Designing a minibinder for a deazaflavin-dependent oxidoreductase

How can a small protein cover an oily patch while also satisfying the charged groups around it? That is the problem at this site on a nitroreductase family deazaflavin-dependent oxidoreductase from Actinomycetes, where helices, strands and loops place nonpolar side chains beside arginines and glutamates. All structures here are computed, so every effect on binding is a prediction rather than a measurement.

Target sequence: MDETARKMIDRLRAEPVEPYADGRPVPRVIDVVGRRSGEPRPFGVNVTALDGRLYVCSATRARDWVRNLVAAGRCRVERDGPGGADTERRPVMVEGNEAARVLATYLPQVEYRDPLLPFAPDAPVEEILPHVGRTAVLRLDPAA

Starting binder, 67 residues: VTKAEKKELAAAYMETRARVAKEEGSPTGALPYDQLRAFVRSEFPKATDAEVTKLSIRLFIVYYPNQ

Predicted complex (target, then binder):
């Protein structure tokens, strides 16, 4: 893990925990086993609660944490549960309207500006939907 | 820091990344940790250290390519 990422993760771990609110992205540290190294790989990400489910989003599927989540099929969300307990989750890639709805909720709130995406941060679901194959939206389901 | 100011910060950050990418041949223009914090402080000179940290985390989470 590079030095910049390590420093930012340490800072995020020291921040007060923001509670989930429906539709609002909040930052968390998530831990996942690296697909190539087999080593723990913490990363910082916004988690968006929507309709009783938790989601993480990326503009691209090529990010290491996206690939690691898909490969591992399990992760730990730090300070996610009651009293700030860590929780185990099962990440599942979502597609179609579910993914587009989550992105339409998420992107305007983070003022996302990536020139590689062919739609505005406040684009409606209809404009996002054709491009969900380029993005990643993973639902973080409870571990069984 | 207001929603409008956060929007302006994101726009300024993306402009800075584009400049760094062009001038330094960097594919992403991503700023190292100390430079990201310095950028946030330059945009909000009166921000507290806590505010600078929160804004830096926000930019990092959304835009940093190598996690």
């Amino acid at each position: 893990m590079d030095e910049t990422a390590r420093k930012m993760i340490d800072r995020l771990r020291a921040e007060p925990v923001e509670p989930y609110a429906d539709g609002r992205p909040v930052p968390r540290v998530i831990d996942v086993v690296g697909r190539r190294s087999g080593e723990p790989r913490p990363f910082g990400v916004n988690v968006t609660a929507l309709d009783g489910r938790l989601y993480v989003c990326s503009a691209t599927r090529a990010r290491d944490w996206v690939r690691n989540l898909v490969a591992a099929g399990r992760c730990r969300v730090e300070r996610d549960g009651p009293g700030g307990a860590d929780t185990e989750r099962r990440p599942v890639m979502v597609e179609g309207n579910e993914a587009a709805r989550v992105l339409a909720t998420y992107l305007p709130q983070v003022e996302y500006r990536d020139p590689l995406l062919p739609f505005a941060p406040d684009a409606p679901v209809e404009e996002i939907l054709p491009h969900v194959g380029r993005t990643a939206v993973l639902r973080l389901d409870p571990a069984a | 820091v207001t929603k409008a100011e956060k929007k302006e910060l994101a726009a300024a950050y993306m402009e800075t990344r584009a400049r760094v990418a062009k001038e330094e041949g960097s594919p992403t223009g991503a700023l190292p940790y100390d430079q990201l914090r310095a950028f946030v402080r330059s945009e909000f000179p009166k921000a507290t250290d806590a505010e600078v940290t929160k804004l830096s985390i926000r930019l990092f989470i959304v835009y940093y390519p190598n996690q």

Initially, Y33 on the binder's second helix lies against the target's helical T4, K7, M8 and R11. The binder's third helix runs from there toward the target's strand at G44 and V45 and its loop at Y112. Each candidate is compared with the parent, the best design so far. Swaps always name binder residues.

Is the combination K7Y, I57L and I61Y enhancing, neutral or detrimental for affinity?

Prediction: Detrimental. In the binder's third helix, I57 rests on target M8, R11, L12 and E15, which leucine only grazes. Tyrosine at 61 hydrogen-bonds to the target's M8 backbone but gives up P27 and N46. Position 7 stays peripheral. Looser packing may outweigh the new bond, and the parent stays.

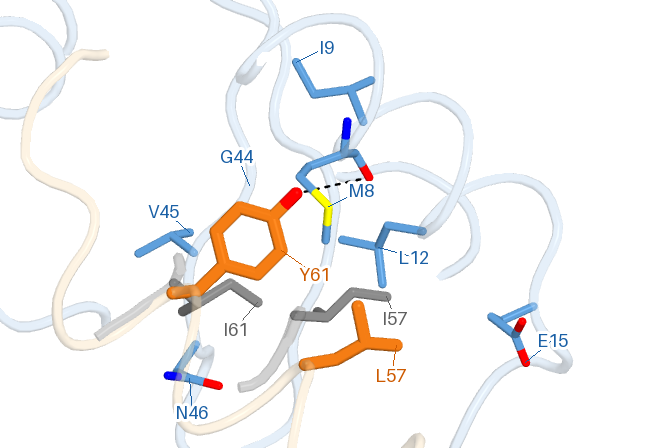
I61Y and I57L near target M8, L12 and G44, with old side chains gray, new ones orange and target residues blue. Dashes in these pictures mark polar contacts in a single prediction; the text follows the consensus of the predictions, so the two can differ.

How would you describe the impact of V62A with Y64P?

Prediction: Strongly negative, most likely. In the parent, V62 covers target V110 and Y112, while Y64, in the binder's tail, hydrogen-bonds to target D2 and R63. Alanine offers less surface, and proline lacks the hydroxyl and restricts the backbone. The candidate has no reliable modelled placement, so these explanations remain inferences.

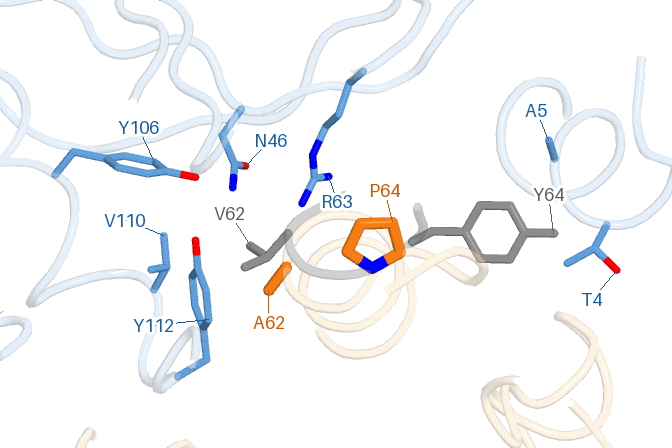
V62A and Y64P with target T4, R63, V110 and Y112.

Is the K3V, A11G and I61V candidate a downgrade from the parent?

Prediction: No, an upgrade. In the binder's first helix, position 3 loses a faint contact with target E111, and G11 just reaches target R113. Valine at 61 keeps target G44 and V45 but releases P27 and N46. These contacts do not readily explain the gain. All three swaps enter the new parent.

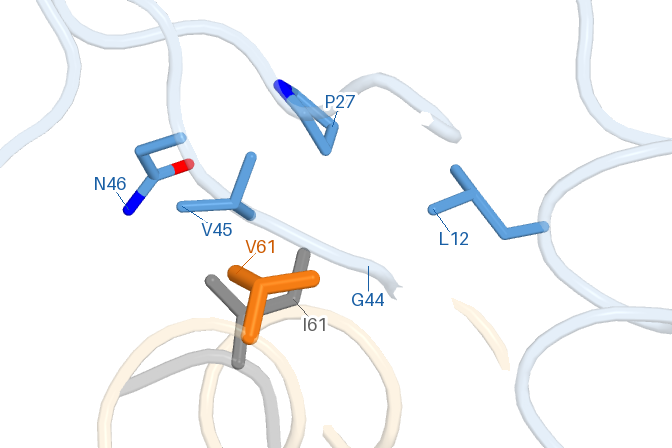
I61V beside target P27, G44, V45 and N46.

Does a candidate with Y33F, K54R and F60Y gain or lose affinity?

Prediction: It loses a great deal. Phenylalanine keeps the packing at 33 but lacks a hydroxyl, and the hydrogen bond to target R11 disappears. Tyrosine at 60 trades target I9 for T4, putting a polar group near a largely oily surface. Position 54 still only brushes target E15. Either aromatic swap could be costly, despite new salt bridges elsewhere.

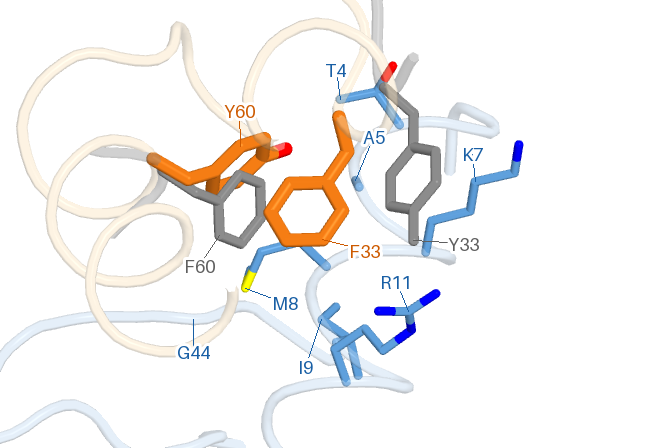
Y33F and F60Y along target T4, M8, I9 and R11.

Suppose V3K alone is introduced: what happens to binding?

Prediction: It likely improves. Valine makes no lasting target contact, whereas the restored lysine reaches lightly to target P108 and E111. A positive charge near that glutamate may help, as may lysine's greater comfort in an exposed helix. The parent now differs from the start only by A11G and I61V.

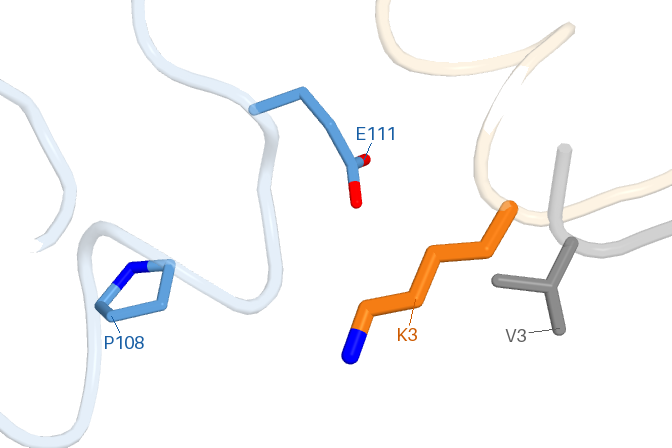
V3K near target P108 and E111.

How would you rate E5Q together with V61I?

Prediction: Harmful, most likely. Position 5 stays off the target with either side chain. Isoleucine at 61 regains target P27 and N46, but binder I57 loses target P27 and binder Y64 loses target A5. The pair is dropped.

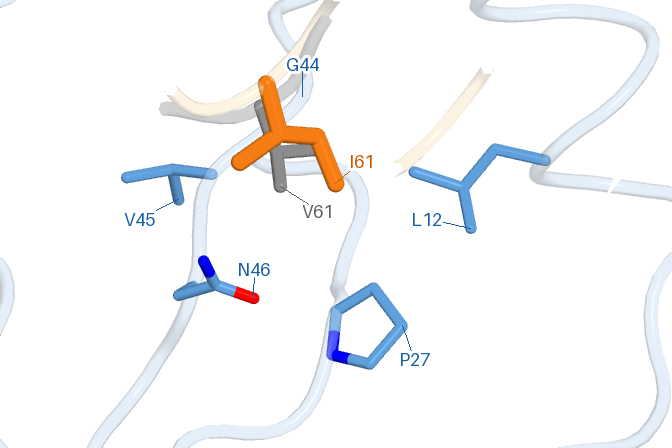
V61I among target L12, P27, V45 and N46.

Is V61I by itself enhancing, neutral or detrimental?

Prediction: Detrimental. The same contacts are gained and lost, so the setback does not require E5Q. In this parent, the extra carbon may displace neighboring binder side chains from the target. One residue touching more does not guarantee a better interface.

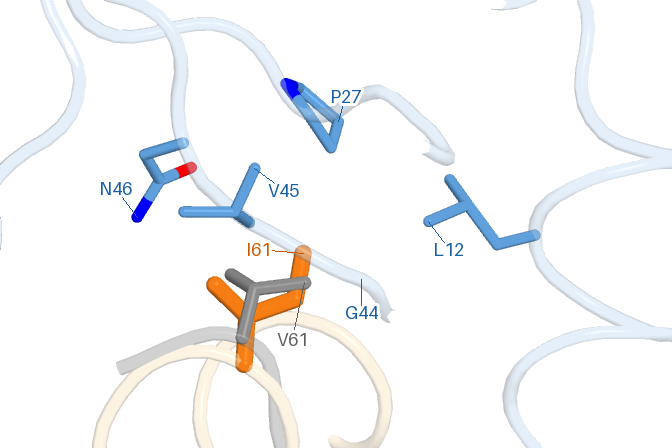
V61I with target P27, G44, V45 and N46.

What impact would you expect from K6D, Y33E and Y63E?

Prediction: Strongly negative, most likely. Glutamate at 33 forms a salt bridge with target R11, but the aromatic ring is gone and binder T53 loses its hydrogen bond to that arginine. Glutamate at 63 pairs with target R63, yet loses tyrosine's bond to the target's E111 backbone and sits near the like-charged D114. Position 6 drops its light touch on target E111. The new charge pairs apparently cannot repay these losses.

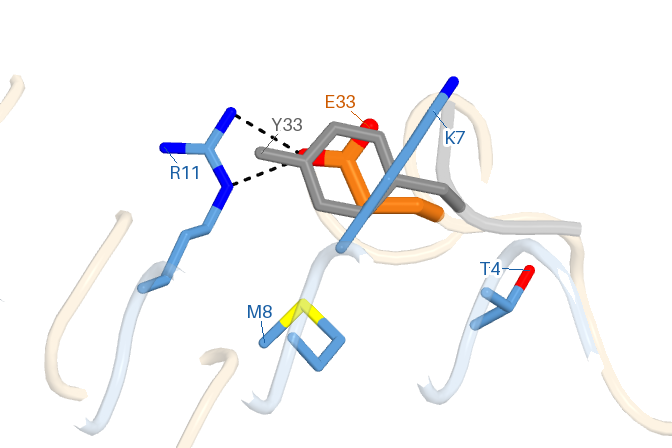
Y33E against target T4, K7, M8 and R11.

Should Y33W with L36D count as a downgrade?

Prediction: Yes, a large one. Tryptophan covers the same target residues as tyrosine but loses the backbone hydrogen bond to T4. Binder L36 packs against target M8, while aspartate scarcely reaches it, and binder I57 loses that methionine too. A charge probably suits this oily spot poorly, though the two swaps are not separated.

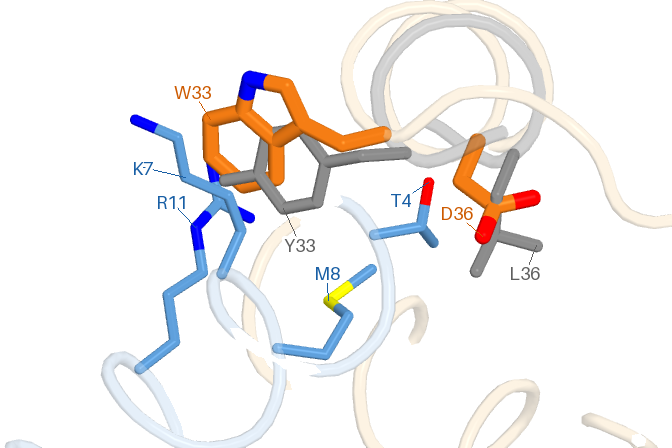
Y33W and L36D around target T4, M8 and R11.

Does the G11M, Y33N and Y63K candidate gain or lose affinity?

Prediction: It loses heavily. The model finds no dependable arrangement for this complex. The swaps remove the rings that rest on the target's M8 helix and on its Y112, and add bulk where glycine lay near target R113. Any of them might be responsible.

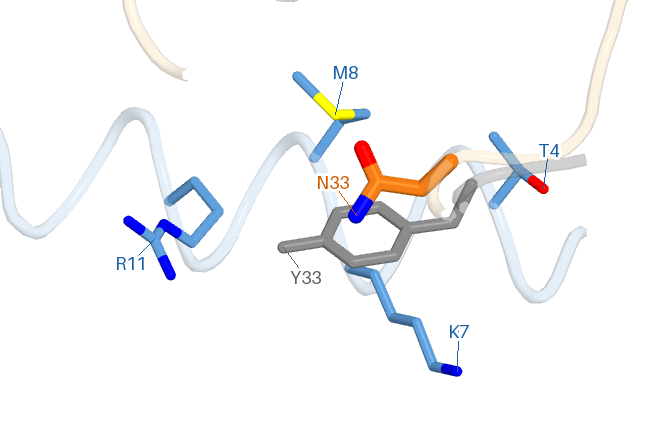
Y33N laid onto the parent's pose, beside target T4, K7, M8 and R11.

What would K3F and Q67M do to binding?

Prediction: It would probably weaken. At the binder's tip, methionine still lies on target F43 and G44 and adds a backbone bond to D64, but cannot make glutamine's side-chain hydrogen bond to the G44 backbone. Phenylalanine at 3 only skims target V110 and E111 and removes a positive charge. Both polar residues may be doing useful work.

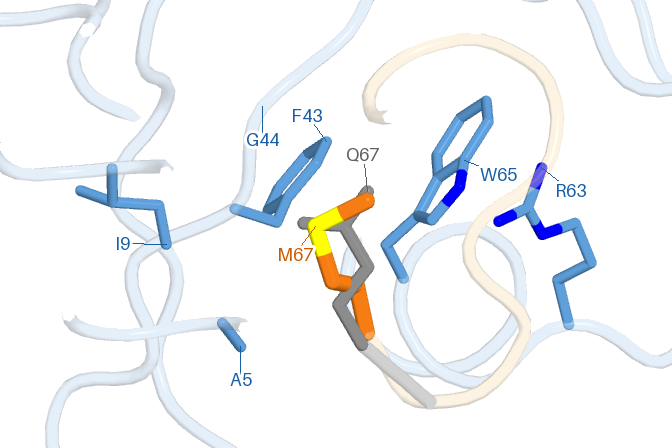
Q67M by target F43, G44 and W65.

How does K6Y with Y63V rate as a modification?

Prediction: Harmful, most likely. Tyrosine at 6 gains packing on target V110. Valine at 63 still meets target Y112, but loses the hydrogen bond to the E111 backbone. Nonpolar contact alone may not replace a ring that also carries a hydroxyl.

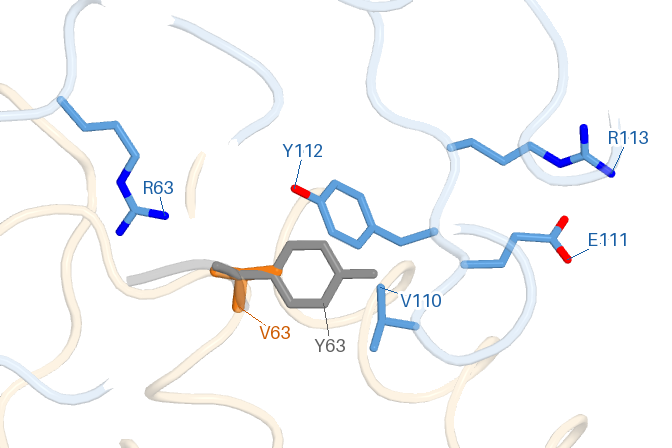
Y63V near target E111, Y112 and R113.

Are K6R, P32L and Q67N together enhancing, neutral or detrimental?

Prediction: Severely detrimental. Arginine at 6 remains marginal, and leucine in the binder's loop at 32 gains packing on target T4. The shorter asparagine at 67 keeps the bond to target G44 but loses the packing on F43 and G44 and the backbone bond to W65. Binder T53 also loses its bond to target R11, so the cost may be spread across the interface.

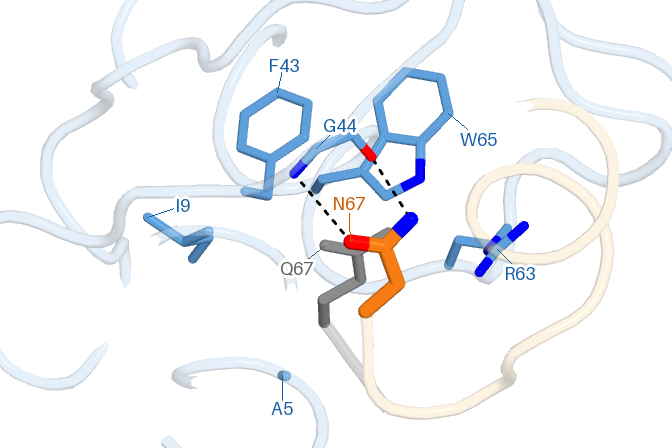
Q67N beside target F43, G44 and W65.

How would you describe the effect of T53Q, V61I and V62A?

Prediction: Strongly negative, most likely. Glutamine at 53 hydrogen-bonds to target E15 instead of R11. Isoleucine at 61 touches more of the target, and alanine at 62 still reaches target V110. Meanwhile, binder Y33 loses target T4 and K7, suggesting that changes in the third helix can unseat the second.

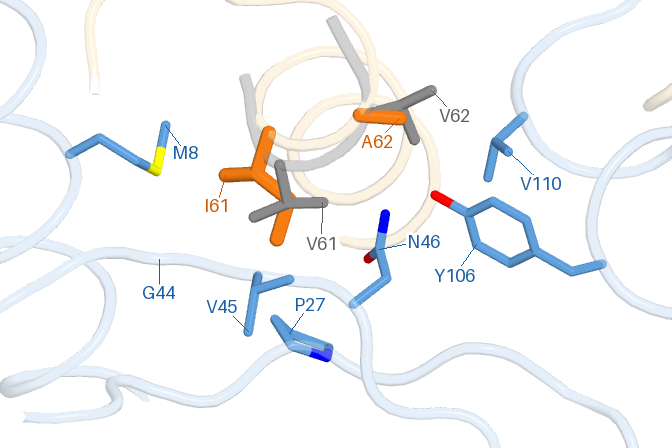
V61I and V62A with target M8, G44, V45 and V110.

Is F44L with V61I a downgrade from the parent?

Prediction: No, an upgrade. Binder position 44, in a loop, makes no steady target contact before or after. Isoleucine at 61 keeps target G44 and V45, adds M8 and forms a backbone hydrogen bond to R63. Binder M14 gains packing on target R113, and binder D34 pairs with target K7, although I57 loses some contacts. Since V61I alone fares worse in the same parent, F44L makes the difference, perhaps by adjusting how the binder's helices sit. Both swaps carry forward.

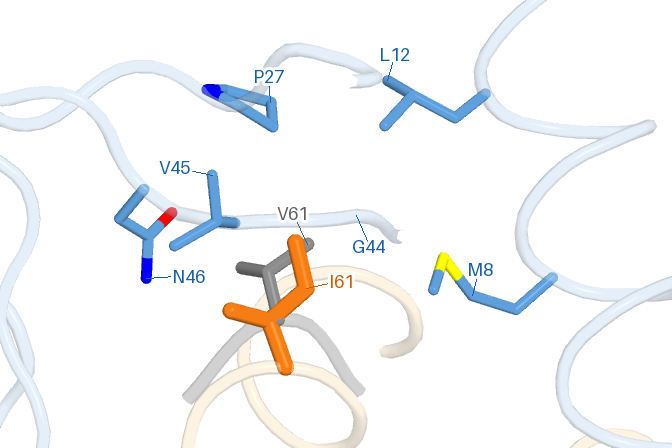
V61I near target M8, G44 and V45.

Does the candidate with Y63L and P65Y gain or lose affinity?

Prediction: It loses a great deal. Leucine at 63 keeps target Y112 but loses the hydrogen bond to the R113 backbone. Tyrosine at 65 reaches target F43, G44 and W65, where proline only grazed R63. The binder shifts, giving up the M14 contact with target R113 and the Y33 bond to target T4. The new tail contacts seem to come at the expense of established ones.

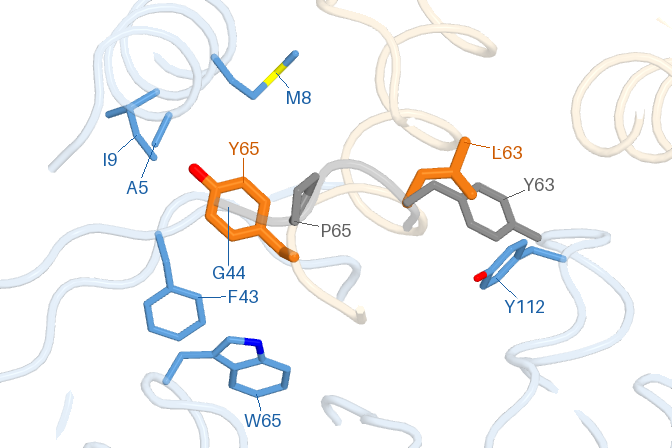
P65Y and Y63L near target F43, W65 and Y112, with the old binder laid onto the new pose.

The best design overall is the parent created by F44L and V61I. With positions 3 and 61 restored, it differs from the start only by A11G and F44L, yet it is predicted to bind far better, with a confidently modelled interface.

Final sequence: VTKAEKKELAGAYMETRARVAKEEGSPTGALPYDQLRAFVRSELPKATDAEVTKLSIRLFIVYYPNQ

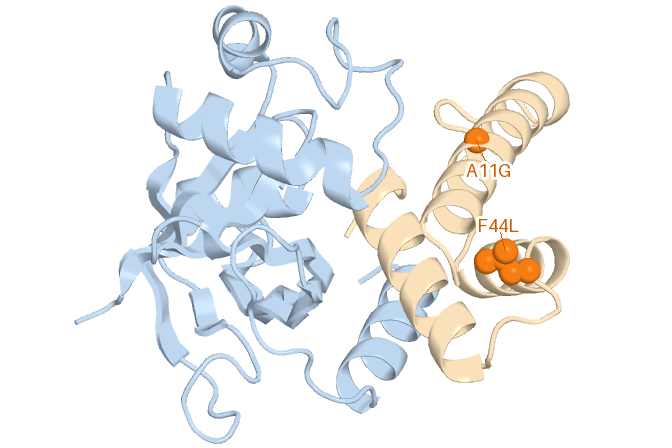
The final complex, with the target pale blue, the binder pale orange and side chains that differ from the start as orange spheres.

What does this target want? The predictions favor a nonpolar center around target M8, supplied by binder L36, I57, F60 and I61, with Y33 lying along the same target helix. Position 61 suits a branched aliphatic side chain, with valine preferred over isoleucine while the binder has F44, and isoleucine working well alongside L44. Binder V62 and Y63 cover target V110 and Y112.

At the rim, the predictions favor well-placed polar groups: binder T53 bonding to target R11, Y63 to the loop backbone around target Y112, Y64 to target D2 and Q67 to target G44. Binder D34 and K54 pair with target K7 and E18, and lysine is preferred to valine at binder position 3.

The predictions discourage replacing either tyrosine at 33 or 63, putting charge into the oily center, or remodelling the tail, although those swaps all come in groups and individual blame is uncertain. They also reward attention to the binder's own structure, since a residue away from the interface can decide how a candidate fares.